Researcher: The target is a transglycosylase SLT domain-containing protein from Desulfovibrionaceae.

Target sequence: MVRIGLQGRPPPAPRSFRFRPGHGGRPTEAAMSFFGVTQEQIRQLSEEAAHVHGLPPQIVYAVIRHESGGGNVWAWNPEPKYRYFWDCRLKKPFRAVTDAEIASERPPADFQAAARGVDPDCEWWGQQASWGLMQMMGAVARERGFDGAFLNELHDPKLNIDIGCRHLAGYAKRYLASLGWEGVLRAYNGGPYAATHNTNPQYPPKVAAFIEGGLPHA

Starting binder: MRRRRSRSERRRIKLRWIRKMLRKLEARGSPSYASILKDIENALDDFDDEELSELGFLFWLALEDRR

Modeller: All structures and binding effects here come from computation, not measurement.

Researcher: The first trial is K14Y. In the binder's first helix, Lys14 rests against target Trp76 and hydrogen-bonds to its backbone. What happens?

Modeller: Predicted binding is greatly reduced, and the binder has no reliable placement. A bulky, rigid ring may be unable to replace a slender chain that both covers Trp76 and reaches its backbone.

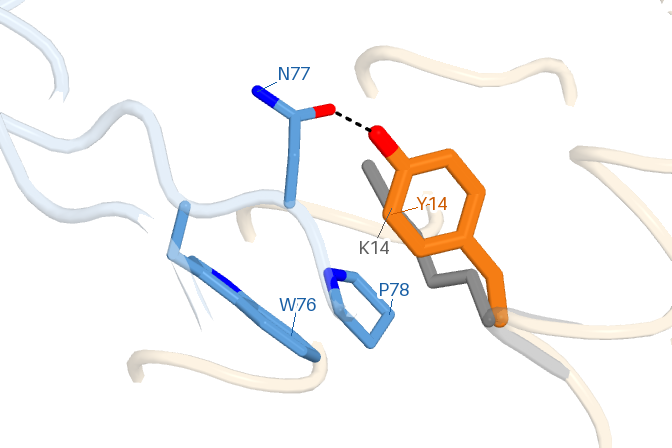
K14Y is shown near target Trp76, Asn77 and Pro78, with the old side chain gray, the new orange and target residues blue. Here and below, any dashes link polar atoms that lie close in one sampled model; only those that persist from model to model count as bonds in the text.

Researcher: What about K14V with E51R and R67K? Binder Glu51 and Arg67 have no stable target contacts.

Modeller: A large predicted loss, again with an uncertain placement. Valine cannot form lysine's side-chain hydrogen bond, which makes it the likeliest cause, though it is not isolated.

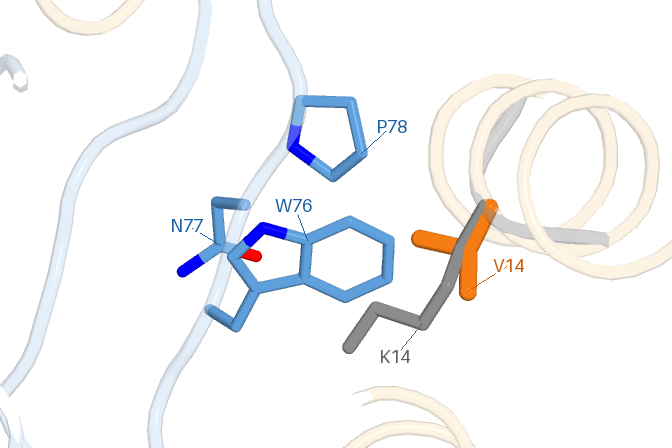
K14V is shown near target Trp76, Asn77 and Pro78.

Researcher: Next come I13T, E54D and L61Q. Ile13 lies against target Pro78 and Pro80; in the binder's third helix, Glu54 meets target Trp74 and Leu61 grazes target Asn152.

Modeller: The set is predicted to be damaging. Thr13 keeps both prolines and Gln61 hydrogen-bonds to Asn152, but the shorter Asp54 loses Trp74. The binder shifts, and its Arg16 and Lys20 lose salt bridges to target Glu105. These losses may outweigh the new bond.

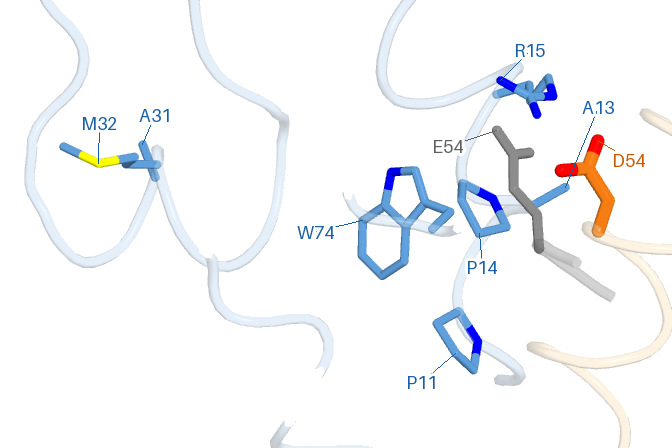
E54D is shown with target Trp74, Pro14 and Arg15.

Researcher: And F57Y alone? Binder Phe57 sits against target Trp74, Asn152 and His155.

Modeller: Predicted binding is essentially unchanged. Tyrosine keeps Trp74 and His155 while losing Asn152, so the added hydroxyl seems to offer little.

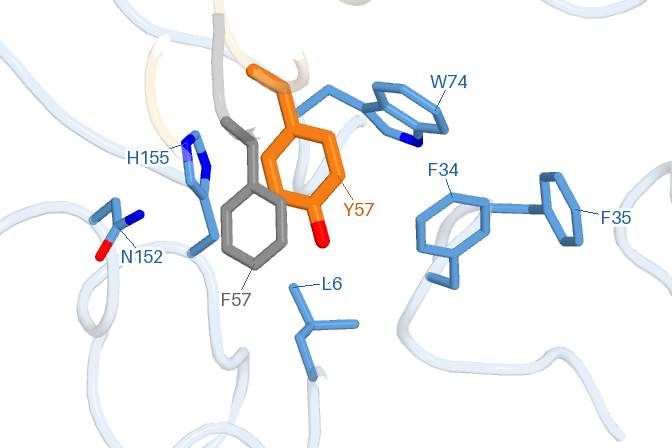
F57Y is shown with target Trp74, Asn152 and His155.

Researcher: Take K24F, A43I and E54W. Binder Lys24 forms salt bridges with target Asp119 and Asp121 and touches Trp125. Ala43, in the second helix, has no stable contact, and Glu54 meets target Trp74.

Modeller: This is a predicted loss. Phe24 lies against target Glu105, Arg106 and Trp125, Trp54 turns to target Pro11, and Ile43 stays unengaged. Binder Lys20 also loses its salt bridge. Extra hydrophobic bulk probably cannot repay the lost charge pairing.

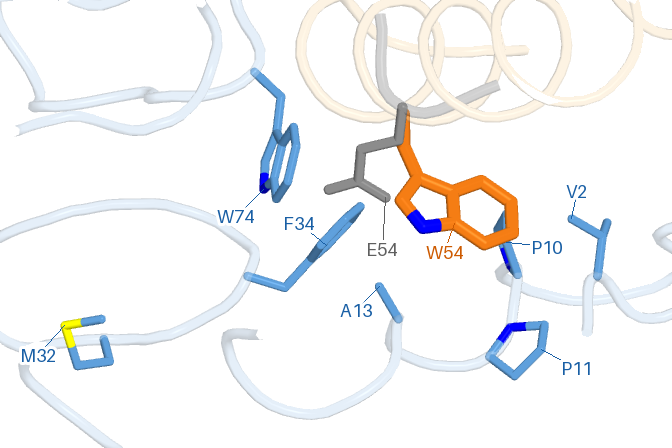
E54W is shown with target Pro11 and Trp74.

Researcher: How do R5K, E50T and E51W fare? Arg5, in the binder's opening loop, pairs with target Glu79, Glu50 touches target Trp74, and Glu51 is free.

Modeller: They are predicted to be tolerated, without a gain. Lys5 preserves the salt bridge, suggesting either positive side chain serves. Thr50 only brushes target Asn72, while Trp51 finds target Ile4.

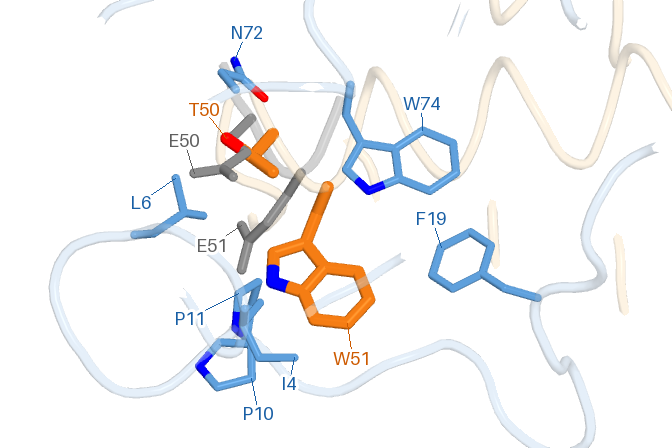
E51W and E50T are shown with target Ile4, Asn72 and Trp74.

Researcher: What if F57D removes the binder's ring beside target Trp74, Asn152 and His155?

Modeller: Predicted binding is about unchanged. Asp57 still meets Trp74 and hydrogen-bonds to His155, so a ring appears dispensable. Binder Arg23 takes over the pairing with target Glu105 from Arg16 and Lys20, which may cushion the shift.

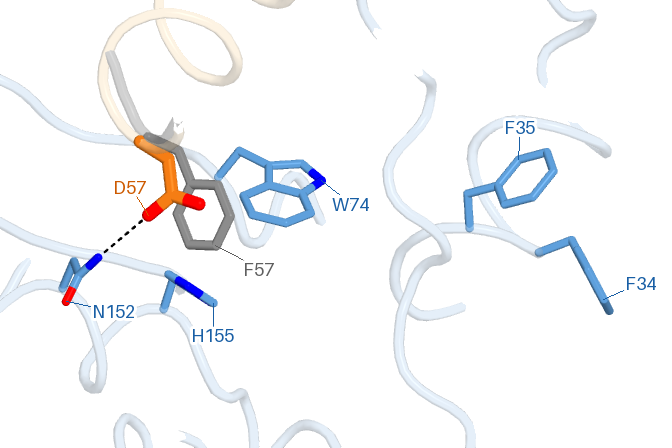
F57D is shown with target Trp74, Asn152 and His155.

Researcher: Now I13G, R16Q and L61I. Binder Ile13 covers target Pro78 and Pro80, Arg16 pairs with target Glu105, and Leu61 skims target Asn152.

Modeller: Predicted binding is reduced. Gly13 scarcely reaches Pro78, Gln16 disengages, and Ile61 remains marginal. Binder Trp17 also loses target Pro80, and binder Trp60 loses target Trp125. Thinner packing is a plausible cause, and glycine may loosen the helix.

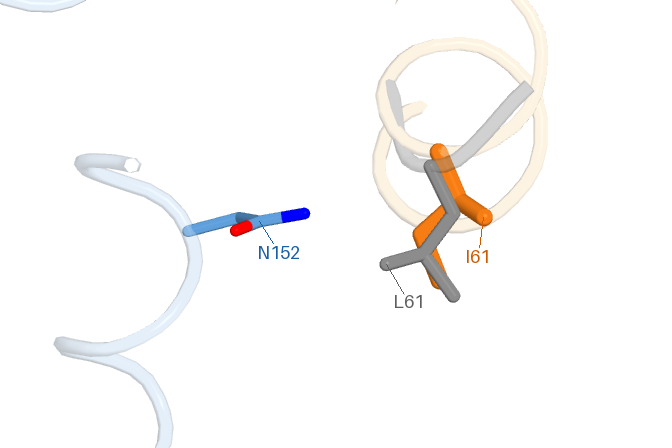
L61I is shown beside target Asn152.

Researcher: Consider M21I, D39A and L58I. Binder Met21 spans target Trp76 and Trp125, Asp39 has no stable partner, and Leu58 touches target Pro11.

Modeller: The combination is predicted to be tolerated. Ile21 keeps only Trp125, Ala39 stays free, and Ile58 moves to target Phe17. These hydrophobic exchanges may roughly balance.

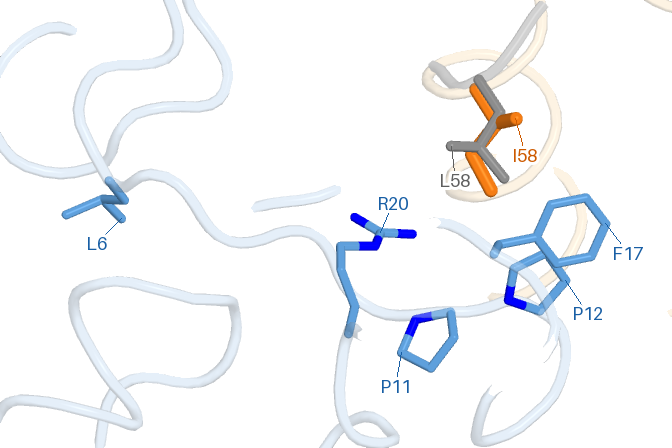
L58I is shown with target Pro11 and Phe17.

Researcher: What about K20R, E51Q and E54D? Binder Lys20 pairs with target Glu105 and lies on Trp125, Glu51 is free, and Glu54 touches target Trp74.

Modeller: They bring a predicted loss. Arg20 keeps both partners and adds a hydrogen bond to Glu105's backbone, while Gln51 stays free. Asp54 hardly reaches Trp74, making it a suspect, but the contacts do not settle the cause.

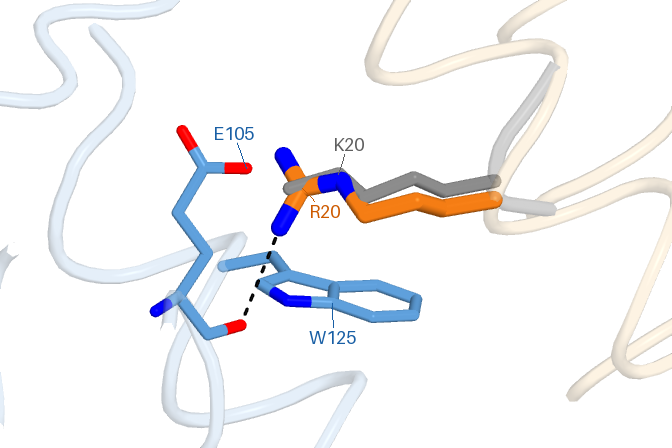
K20R is shown with target Glu105 and Trp125.

Researcher: Then R4I, W17K and K20N. Binder Arg4 sits near the like-charged target Lys206. Trp17 nestles among target Trp76, Pro78, Pro80, Trp125 and Gln128, and Lys20 pairs with target Glu105.

Modeller: Together they are predicted to be damaging. Ile4 removes the repulsion, and Asn20 hydrogen-bonds to Glu105. Lys17 forms a salt bridge there but retains only Trp76 of its old neighbours. That ring-lined site probably needs tryptophan's broad face.

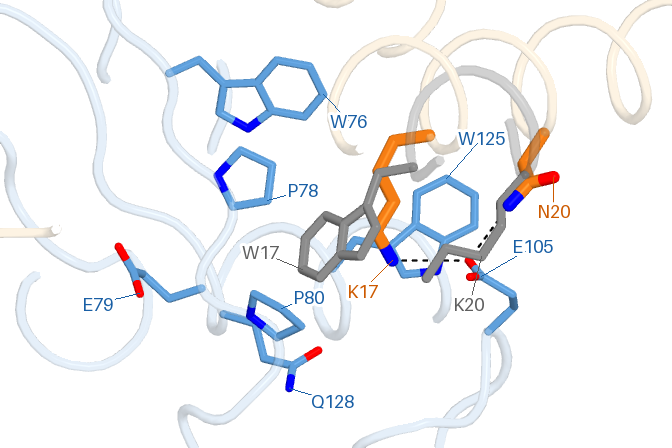
W17K and K20N are shown with target Trp76, Pro78, Pro80, Glu105 and Trp125.

Researcher: K14R, R16K and E51R swap in other positive side chains. Binder Lys14 holds target Trp76, Arg16 pairs with target Glu105, and Glu51 is free.

Modeller: Predicted binding is reduced. Arg14 keeps Trp76 and adds target Asn77 and Pro78, but Lys16 only grazes Glu105, and Arg51 finds no partner. Binder Trp17 loses target Pro80, and Met21 loses Trp76. Keeping the charge apparently does not preserve the fit.

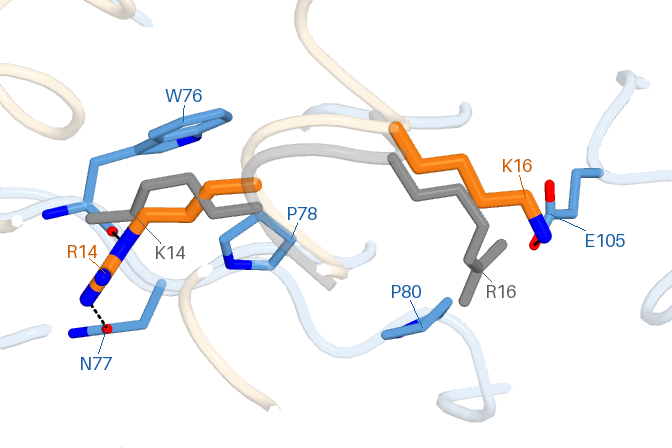
K14R and R16K are shown with target Trp76, Asn77, Pro78 and Glu105.

Researcher: How about M21F, F57Y and L61V? Binder Met21 spans target Trp76 and Trp125, Phe57 meets target Trp74, Asn152 and His155, and Leu61 brushes Asn152.

Modeller: Predicted binding is improved, and this becomes the parent sequence. Phe21 contacts both tryptophans, where an aromatic ring may fit well. Tyr57 keeps Trp74 and His155 and adds target Met1. Val61 touches target Arg9 and hydrogen-bonds to it through its own backbone. F57Y alone was neutral, so the gain probably involves the other substitutions or the combination.

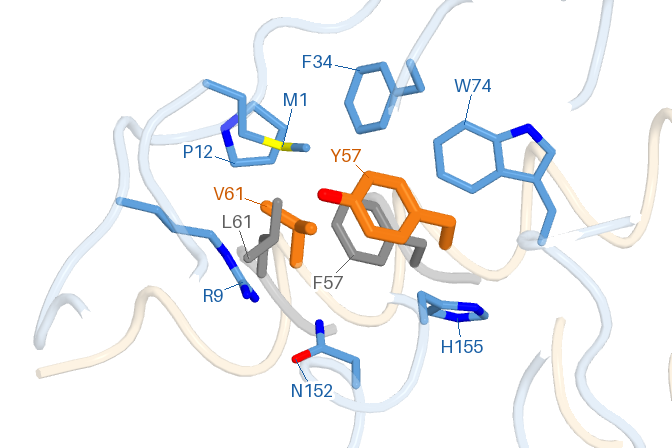
F57Y and L61V are shown with target Met1, Arg9, Trp74 and His155.

Researcher: Next is L58D. In this parent sequence, Leu58 rests on target Phe19.

Modeller: It is predicted to be advantageous and is carried forward. Asp58 lies against target Phe17, which now also meets Tyr33, Ile36 and Leu37 of the binder's second helix. With no salt bridge from Asp58, the gain plausibly comes from this rearranged packing. Ile58 reached Phe17 earlier without recruiting that helix.

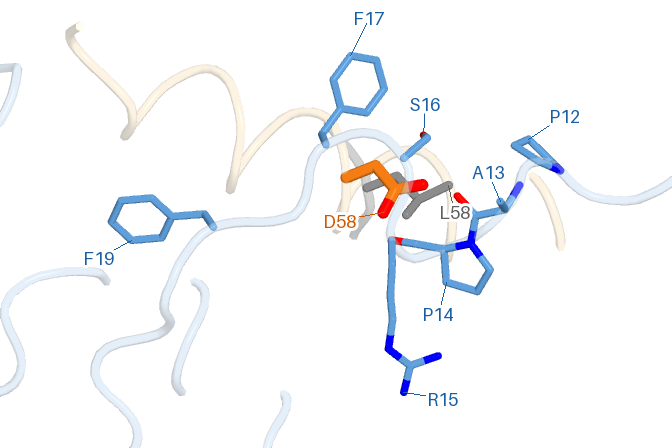
L58D is shown with target Phe17 and Phe19.

Researcher: And K20I? Binder Lys20 still pairs with target Glu105 and lies on Trp125.

Modeller: That is a predicted loss. Ile20 touches both but cannot form the salt bridge. Binder Lys24 also loses its pairing with target Asp119, and Trp17 loses target Pro80. Lysine likely suits this spot through both its charge and its shape, since the arginine combination also lost ground.

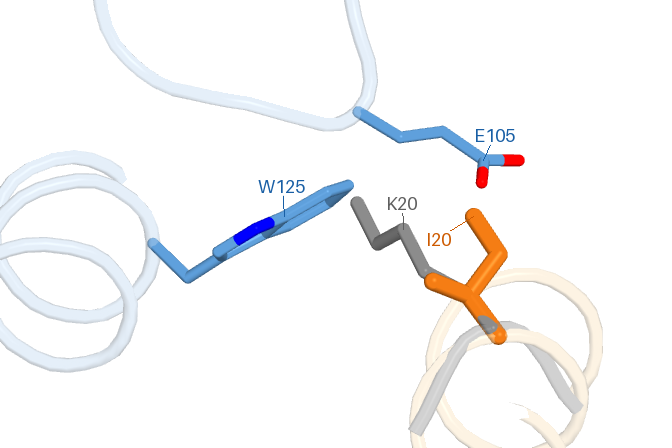
K20I is shown with target Glu105 and Trp125.

Researcher: Which design is best overall?

Modeller: The one carrying M21F, F57Y, L58D and L61V. Its predicted binding is greatly improved over the start, and its interface is modelled with confidence.

Final binder: MRRRRSRSERRRIKLRWIRKFLRKLEARGSPSYASILKDIENALDDFDDEELSELGYDFWVALEDRR

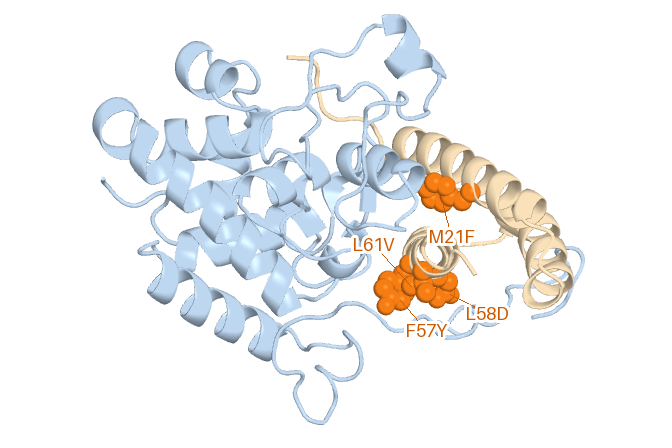
The final complex shows the target in pale blue and the binder in pale orange, with substituted side chains as orange spheres.

Researcher: What does this target want from a binder?

Modeller: The predictions favor large nonpolar side chains around target Trp76 and Trp125, supplied by binder Trp17, Phe21 and Trp60, with Ile13 covering target Pro78 and Pro80. Trp60 was never varied, so its role rests on contacts alone. They also favor binder Lys14 at target Trp76's backbone, and positive side chains facing the target's acids: binder Arg5 at Glu79, Arg16 and Lys20 at Glu105, and Lys24 at Asp119 and Asp121.

Binder position 57 accepts a ring or aspartate. Asp58 is favored, apparently by letting the binder's second and third helices gather around target Phe17.

The predictions argue most directly against tyrosine at binder position 14 and isoleucine at 20. Less certainly, because other substitutions came along, they discourage valine at 14, glycine at 13, replacing Trp17 or Glu54, and removing the charge at 16 or 24.